Interviewer: The target is a PemK/MazF family toxin of a type II toxin-antitoxin system, from Campylobacter helveticus, and the binder is a nanobody.

Target sequence: MMVLSNEICKGDIYLIQFDPTIGDEIAKTRPAVILDNNYSNLELRIVVPITSWQDKFETWDWMLKLNANTLNGLAKDSAINCYQIKSISLERFVKKIGVVNPHTLKMINLIITSILLILFRS

Starting design: QVQLQESGGGLVQAGGSLRLSCAASGRTASDYNMGWFRQAPGKEREFVAAIGRILGRTKYVDSVKGRFTISRDNSKNTVYLEMNSLKPEDTAVYYCGAWDILRPGPYETGEDVYWGQGTQVTVSS

Predicted structure:
Amino acid sequence: MMVLSNEICKGDIYLIQFDPTIGDEIAKTRPAVILDNNYSNLELRIVVPITSWQDKFETWDWMLKLNANTLNGLAKDSAINCYQIKSISLERFVKKIGVVNPHTLKMINLIITSILLILFRS
Amino acid sequence: QVQLQESGGGLVQAGGSLRLSCAASGRTASDYNMGWFRQAPGKEREFVAAIGRILGRTKYVDSVKGRFTISRDNSKNTVYLEMNSLKPEDTAVYYCGAWDILRPGPYETGEDVYWGQGTQVTVSS
């Protein structure tokens, strides 16, 4: 069953099928945070994927720690990979597993905008 | 390019405290993760502490946890290392380092780090 666009809200976490992929693109079915509300009515969503936490990420400024809890539906402590922001088809959506709180959304936005501003100046 | 100038080193007795500063200057001086490293005579340079540019997250080598504090003043492009409960084993030249926000850090990659000239810290017993 396909997920309808109007059911998907900013701050939701969905399982997303990222395959097929090419090169260094993130792969597999993974949770991801939804960043937009799709005002354009295109069948696309802007997401950032989630991966398992590793201690080395403590020094990686684009990796935001997200502890598992009942609201976000994660099974283990995780990292939001803000560098792997993607615009993806609704056909890749599998199911909703939870939500992030507004503070987490604010932090994701801060990281993404900071990366873009610094890279743009270079 | 970024240029780094360390200051605050000196001679101190064991149990004492010092505060190191690293001022960054240049066209892109504000764009980097920054950290402190040290090199004792006859040893390789080792990681001491780092602070991230975006989130301000900190990391320390185990031997200094609870004694050293890294901090950053973005308005001055300056990173500090407050060193408390100093031990003779902390004696070294302390180097400030800066690296790209999208790199893991010099202890994982080892390349593309801008270095200062270093400041001597000597802890007497």

How does the starting design sit?

Designer: The predictions cannot place it reliably on the target. Every structure and outcome here is computed, not measured. Numbering runs straight along each chain, without an antibody scheme. Each mutant is compared with the working design, the best one so far.

Interviewer: What does I to V at position 54, in CDR2, do?

Designer: It is predicted to be harmful. Valine is one carbon shorter, but neither version has a dependable pose, so contacts cannot explain the loss.

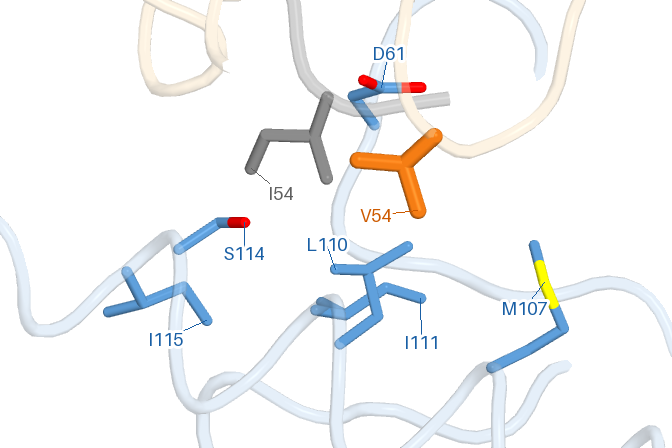
I to V at position 54 near target D61, I111 and I115, with the old side chain gray, the new one orange and target residues blue. Only one of the repeated predictions is pictured each time, with dashes for its possible hydrogen bonds; the text follows the consensus of the predictions, so the two can differ.

Interviewer: And next door, R to Q at position 53?

Designer: That is computed to be unfavorable. It removes a positive charge from CDR2, but the placement stays uncertain and the cause is unclear.

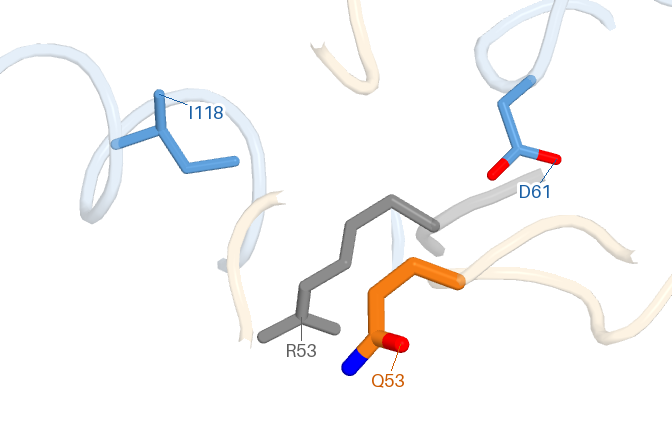
R to Q at position 53, with target D61 and I118.

Interviewer: How about R to M at position 57 with R to Q at position 103?

Designer: The pair is expected to hurt. CDR2 and CDR3 each lose a charge, and the binder still has no settled position. Neither mutation can be singled out, and the starting design stays.

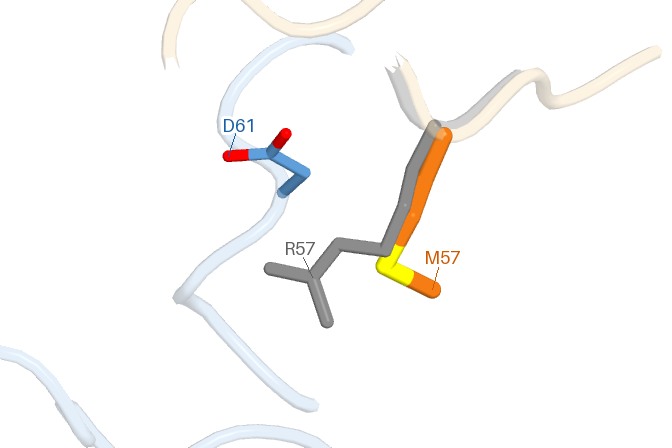
R to M at position 57 near target D61, with the old binder laid onto the new pose.

Interviewer: What about T to N at position 28 with G to Q at position 52?

Designer: Together they are predicted to boost binding, and a defined pose appears. In CDR2, Q52 hydrogen-bonds to the backbone of target E58, using a side chain that glycine lacks. In CDR1, N28 only grazes target R121 and S122. The credit is shared, and both enter the working design.

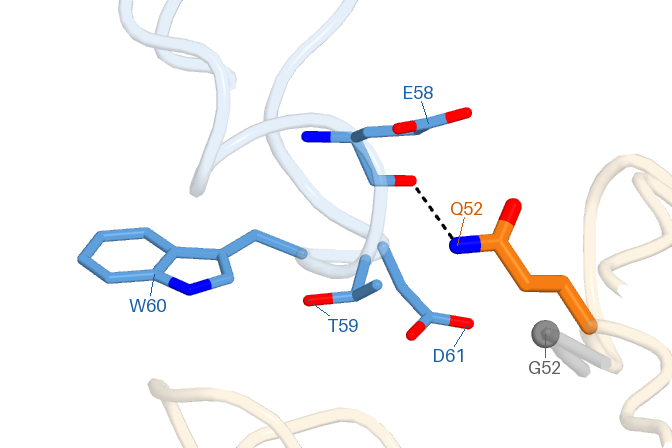
G to Q at position 52, with target E58, T59, W60 and D61.

Interviewer: In CDR3, what comes of L to I at position 102 with G to N at position 105?

Designer: They are predicted to be tolerated, with no real gain. Binder L102 nestles against target Y83, I115 and L119, whereas isoleucine keeps only L119. Position 105 brushes target T59 and W60 either way. Binder K59 also loses its salt bridge to target E58. The contacts don't explain why these losses cost so little. The working design is unchanged.

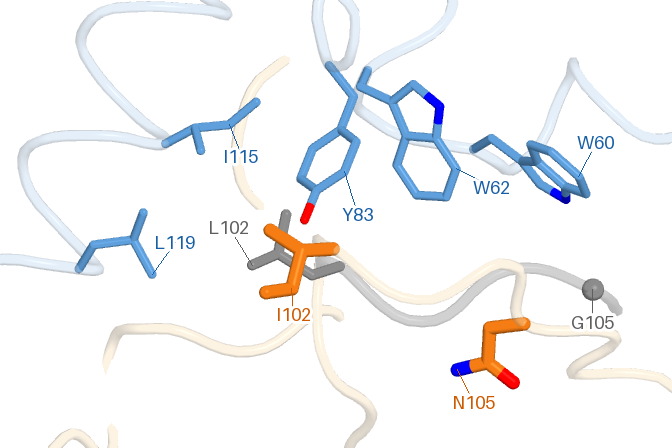
L to I at position 102 and G to N at position 105, with target W60, W62, Y83, I115 and L119.

Interviewer: And L to V at position 102, alone?

Designer: This one is predicted to be very damaging, and the pose becomes unreliable. Valine is hydrophobic too, but smaller than leucine or isoleucine, so it probably reaches too little of the patch formed by target Y83, I115 and L119.

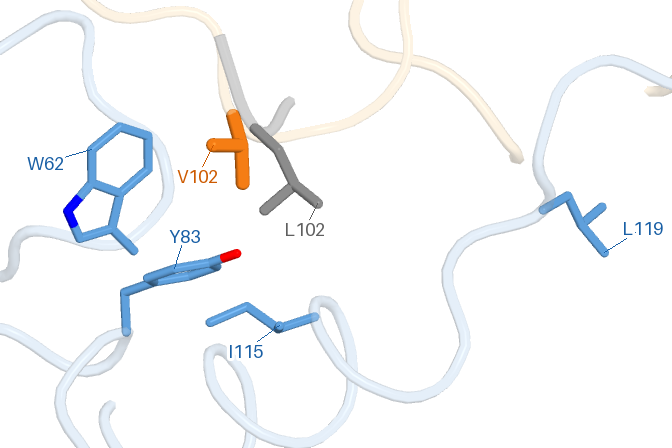
L to V at position 102, with target W62, Y83, I115 and L119.

Interviewer: What happens with D to Y at position 31, in CDR1?

Designer: It is predicted to diminish binding sharply. Binder D31 lies against target I118 and forms a salt bridge with target R121. With tyrosine, no trustworthy pose remains. The lost charge pairing or the bulky ring could be responsible.

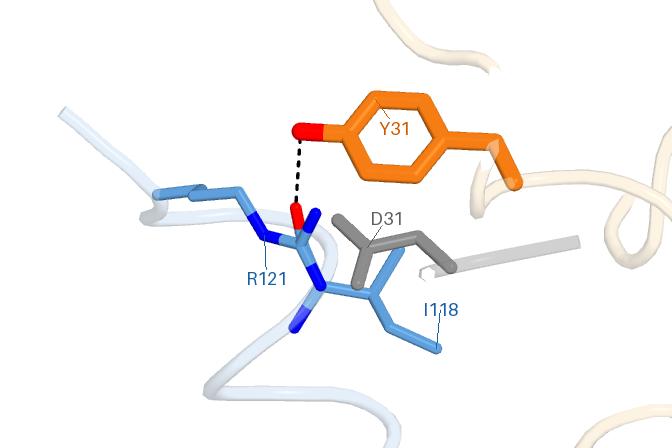
D to Y at position 31, with target I118 and R121.

Interviewer: How does R to T at position 103 fare?

Designer: It is predicted to be helpful, and joins the working design. Both residues merely skim target W62, so direct contacts don't account for the gain. A short, uncharged, branched side chain may suit the shape of CDR3.

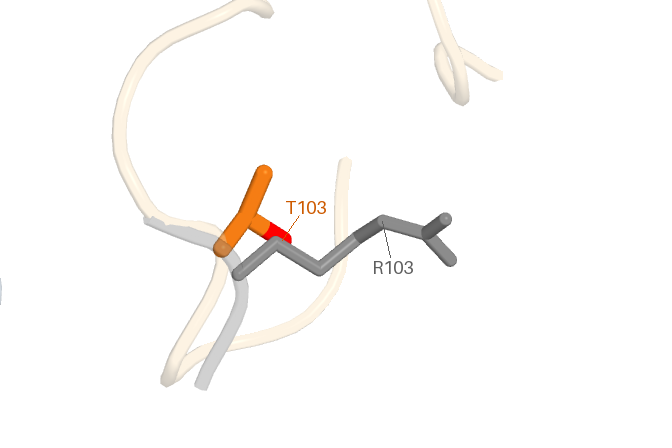
R to T at position 103, with no target residue close enough to be drawn.

Interviewer: And Q to L at position 52?

Designer: That is computed to be strongly favorable. In the working design, Q52 now rests on target T59 and hydrogen-bonds to its backbone. Leucine gives that up and leans on target D61. Binder N33 gains contact with D61 too, and framework F47 meets target E58 and T59. Meanwhile binder D31, I54 and L55 lose their packing with target I118, S114 and M107, respectively. I infer that a compact nonpolar side chain seats the binder better against this stretch. L52 is carried forward.

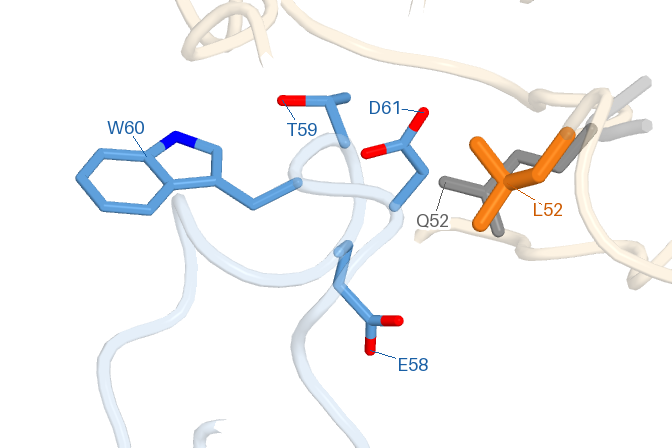
Q to L at position 52, with target E58, T59, W60 and D61.

Interviewer: What about I to V at position 101, in CDR3?

Designer: It is predicted to be harmless, though no improvement. Either side chain touches target I118, and binder I54 picks up target S114 and I118. The smaller hydrophobic residue seems sufficient here, but the working design keeps isoleucine.

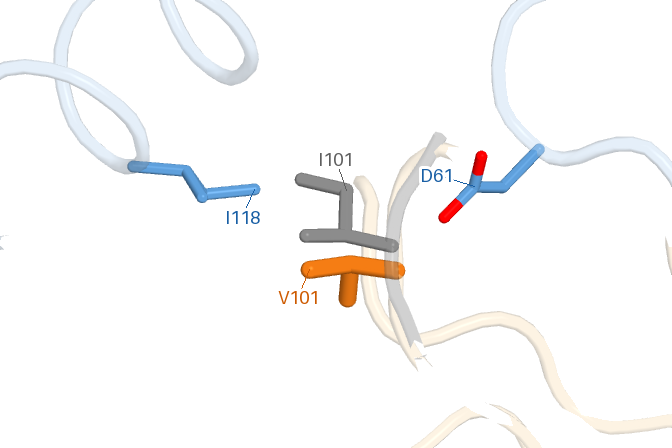
I to V at position 101, with target D61 and I118.

Interviewer: What follows from N to D at position 33 with R to H at position 57?

Designer: They are expected to hurt badly, leaving the placement in doubt. Binder N33 hydrogen-bonds to target D61, and aspartate would set like charges together. Binder R57 hydrogen-bonds to the backbone of target D61 and M63 while lying along target M107 and I111, a span histidine probably cannot cover. Either mutation could be to blame.

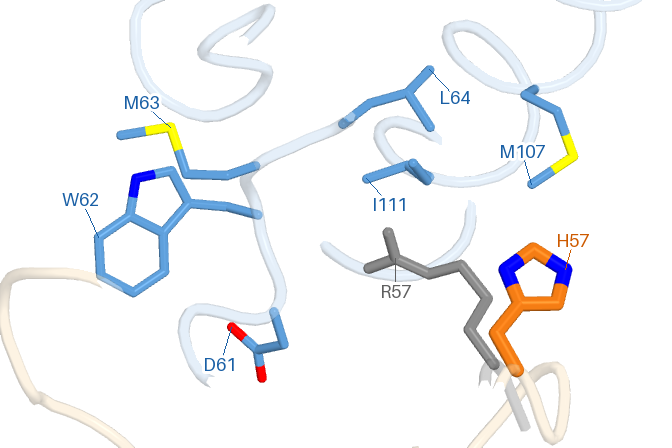
R to H at position 57 near target D61, M63, M107 and I111, with the mutant laid onto the earlier design's pose.

Interviewer: And T to N at position 103 with P to L at position 106?

Designer: The combination is computed to be highly unfavorable. Binder T103 lightly touches target T59 and W62, and P106 makes a backbone hydrogen bond to T59. Neither replacement keeps a consistent contact. Binder L102 also loses its backbone bond to target D61 and its contact with W62, while CDR2 trades some contacts for others. CDR3 may be losing its shape, though the two effects cannot be separated.

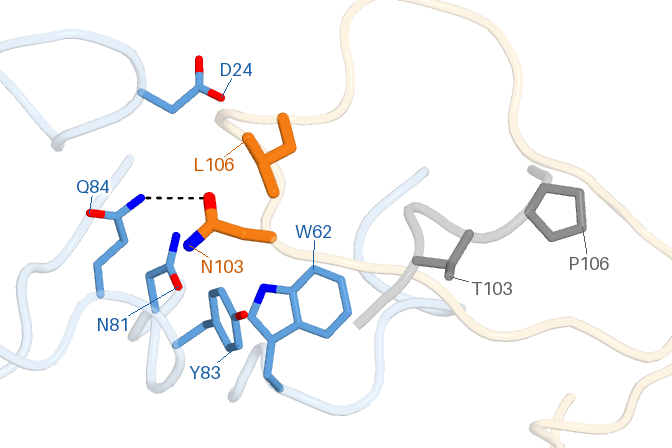
T to N at position 103 and P to L at position 106 near target W62, N81 and Y83, with the old binder laid onto the new pose.

Interviewer: What does D to Q at position 100 do?

Designer: It is predicted to be severely harmful, with no credible pose left. Binder D100 has only a faint contact with target D61, which doesn't explain so large a loss. It may support CDR3 from within.

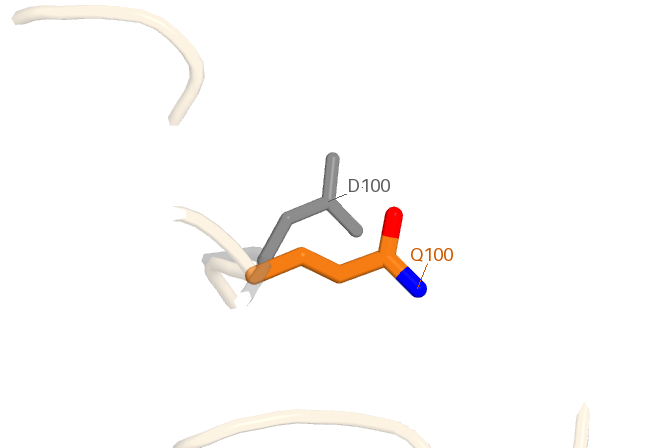
D to Q at position 100, with the mutant laid onto the earlier design's pose and no target residue close enough to be drawn.

Interviewer: How about P to S at position 106 with T to A at position 109?

Designer: These are predicted to diminish binding greatly, and the pose is again uncertain. Binder T109 has no lasting target contact, while P106 has its backbone bond to target T59. Proline's rigidity may hold that backbone in place, which would fit the leucine mutant too, but neither mutant changes P106 alone.

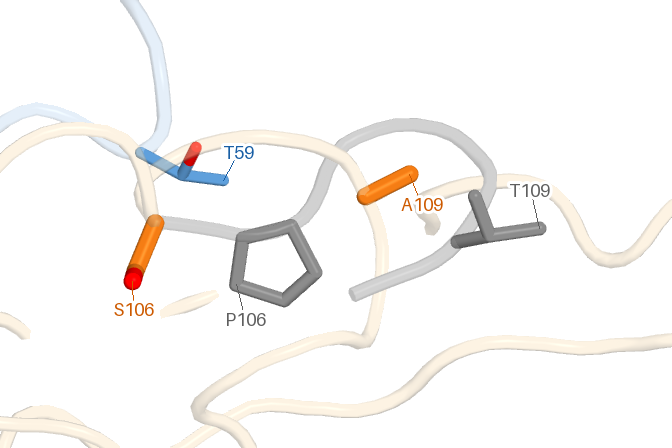
P to S at position 106 and T to A at position 109 near target T59, with the mutant laid onto the earlier design's pose.

Interviewer: And K to Y at position 59 with L to Y at position 102?

Designer: That mutant is expected to hurt a great deal, and cannot be placed reliably. Binder K59, in CDR2, lies against target E58. Binder L102 fits among target W62, Y83, I115 and L119, with a backbone bond to D61. Tyrosine may be too large where valine seems too small, but removing the lysine beside an acidic residue could also contribute.

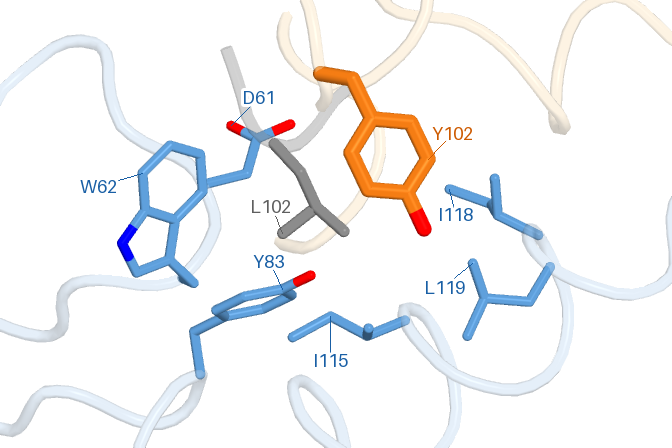
L to Y at position 102, with target D61, W62, Y83, I115, I118 and L119.

Interviewer: What about N to P at position 33?

Designer: Proline is predicted to be very damaging. It cannot donate asparagine's hydrogen bond to target D61 and hardly reaches that residue. The pose shifts: binder I54 and L55 leave target I115 and I111, and binder L102 loses its backbone bond to D61. New CDR2 contacts with target T59, D61 and S114 don't compensate. Position 33 seems to need a donor, which aspartate also lacks, although proline may distort the backbone as well.

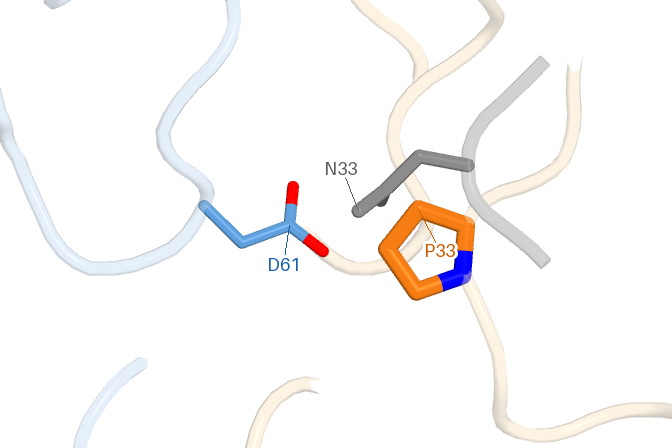
N to P at position 33, with target D61.

Interviewer: And R to I at position 57?

Designer: This is computed to be unfavorable. Isoleucine keeps contact with target M107 but loses I111 and both backbone bonds, to D61 and M63. Binder G105 loses its backbone bond to target T59, and a new salt bridge from binder E108 to target K56 is not enough. Arginine's long stem and hydrogen-bonding tip seem to matter together, and methionine and histidine don't offer that combination either.

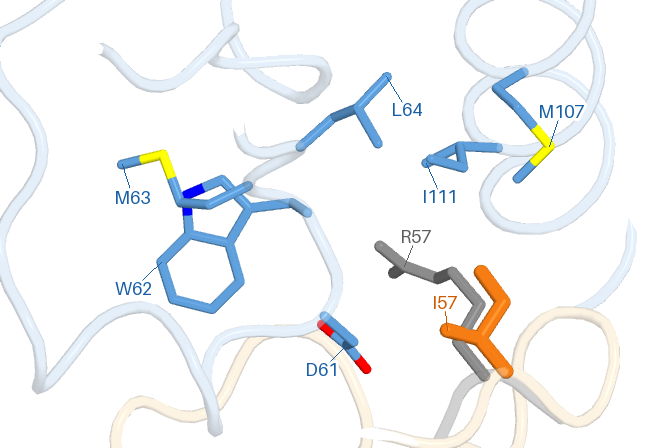
R to I at position 57, with target D61, M63, M107 and I111.

Interviewer: What does T to K at position 103 do?

Designer: It is predicted to be harmful. Threonine grazes target T59 and W62, lysine only W62. Binder N33 and L102 lose their hydrogen bonds to target D61, although binder I54 gains one and CDR2 adds some packing. The effect looks indirect, and fits threonine suiting this loop better than longer side chains do.

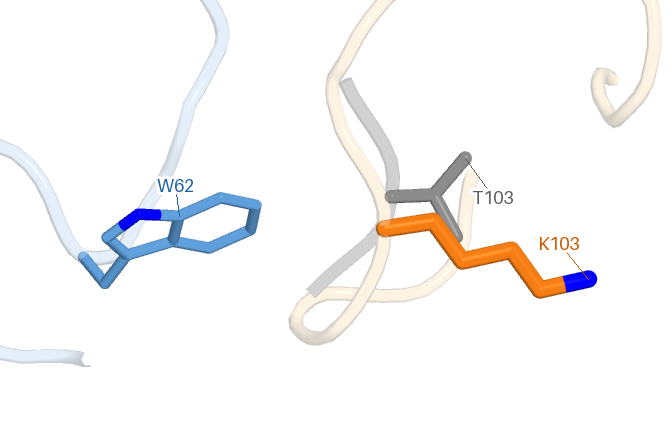
T to K at position 103, with target W62.

Interviewer: Which design comes out best overall?

Designer: The one carrying N28, L52 and T103. It is predicted to be far more favorable than the start, with a well-defined interface.

Final design: QVQLQESGGGLVQAGGSLRLSCAASGRNASDYNMGWFRQAPGKEREFVAAILRILGRTKYVDSVKGRFTISRDNSKNTVYLEMNSLKPEDTAVYYCGAWDILTPGPYETGEDVYWGQGTQVTVSS

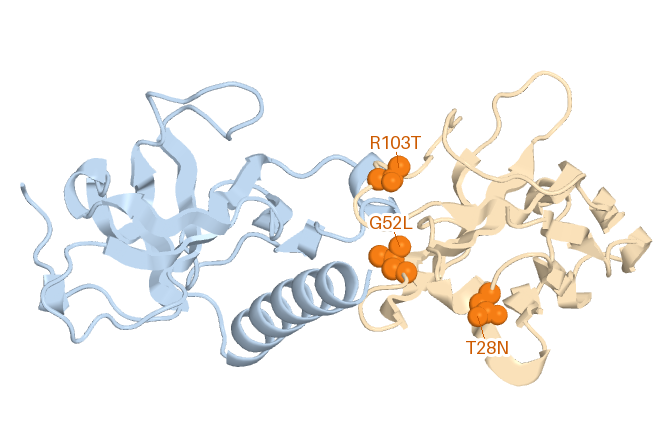
The whole final complex, with the target pale blue, the binder pale orange and side chains that differ from the start as orange spheres.

Interviewer: So what does this target want from a binder?

Designer: The predictions favor gripping two neighboring features. One is the target stretch from E58 to M63, which rewards hydrogen bonds and close packing. Around target D61, they favor a neutral donor at binder position 33, leucine at 52, and arginine at 57 reaching the target backbone. Binder W99, G105 and P106 hydrogen-bond with target T59, F47 and K59 lie against target E58, and P104 meets target W60 and W62.

The other is the hydrophobic face of the target helix from M107 to L119, covered by aliphatic side chains at binder positions 54, 55, 101 and 102. Position 101 accepts valine, but 102 favors a leucine-sized residue, which also reaches target W62 and Y83.

The predictions also favor keeping D100 and T103 in the binder, despite their slight contact. They argue against proline at 33, a shorter residue at 57, valine at 102 and tyrosine at 31. On evidence from paired mutations only, they also discourage a negative charge facing target D61, tyrosine at 102 and replacing P106.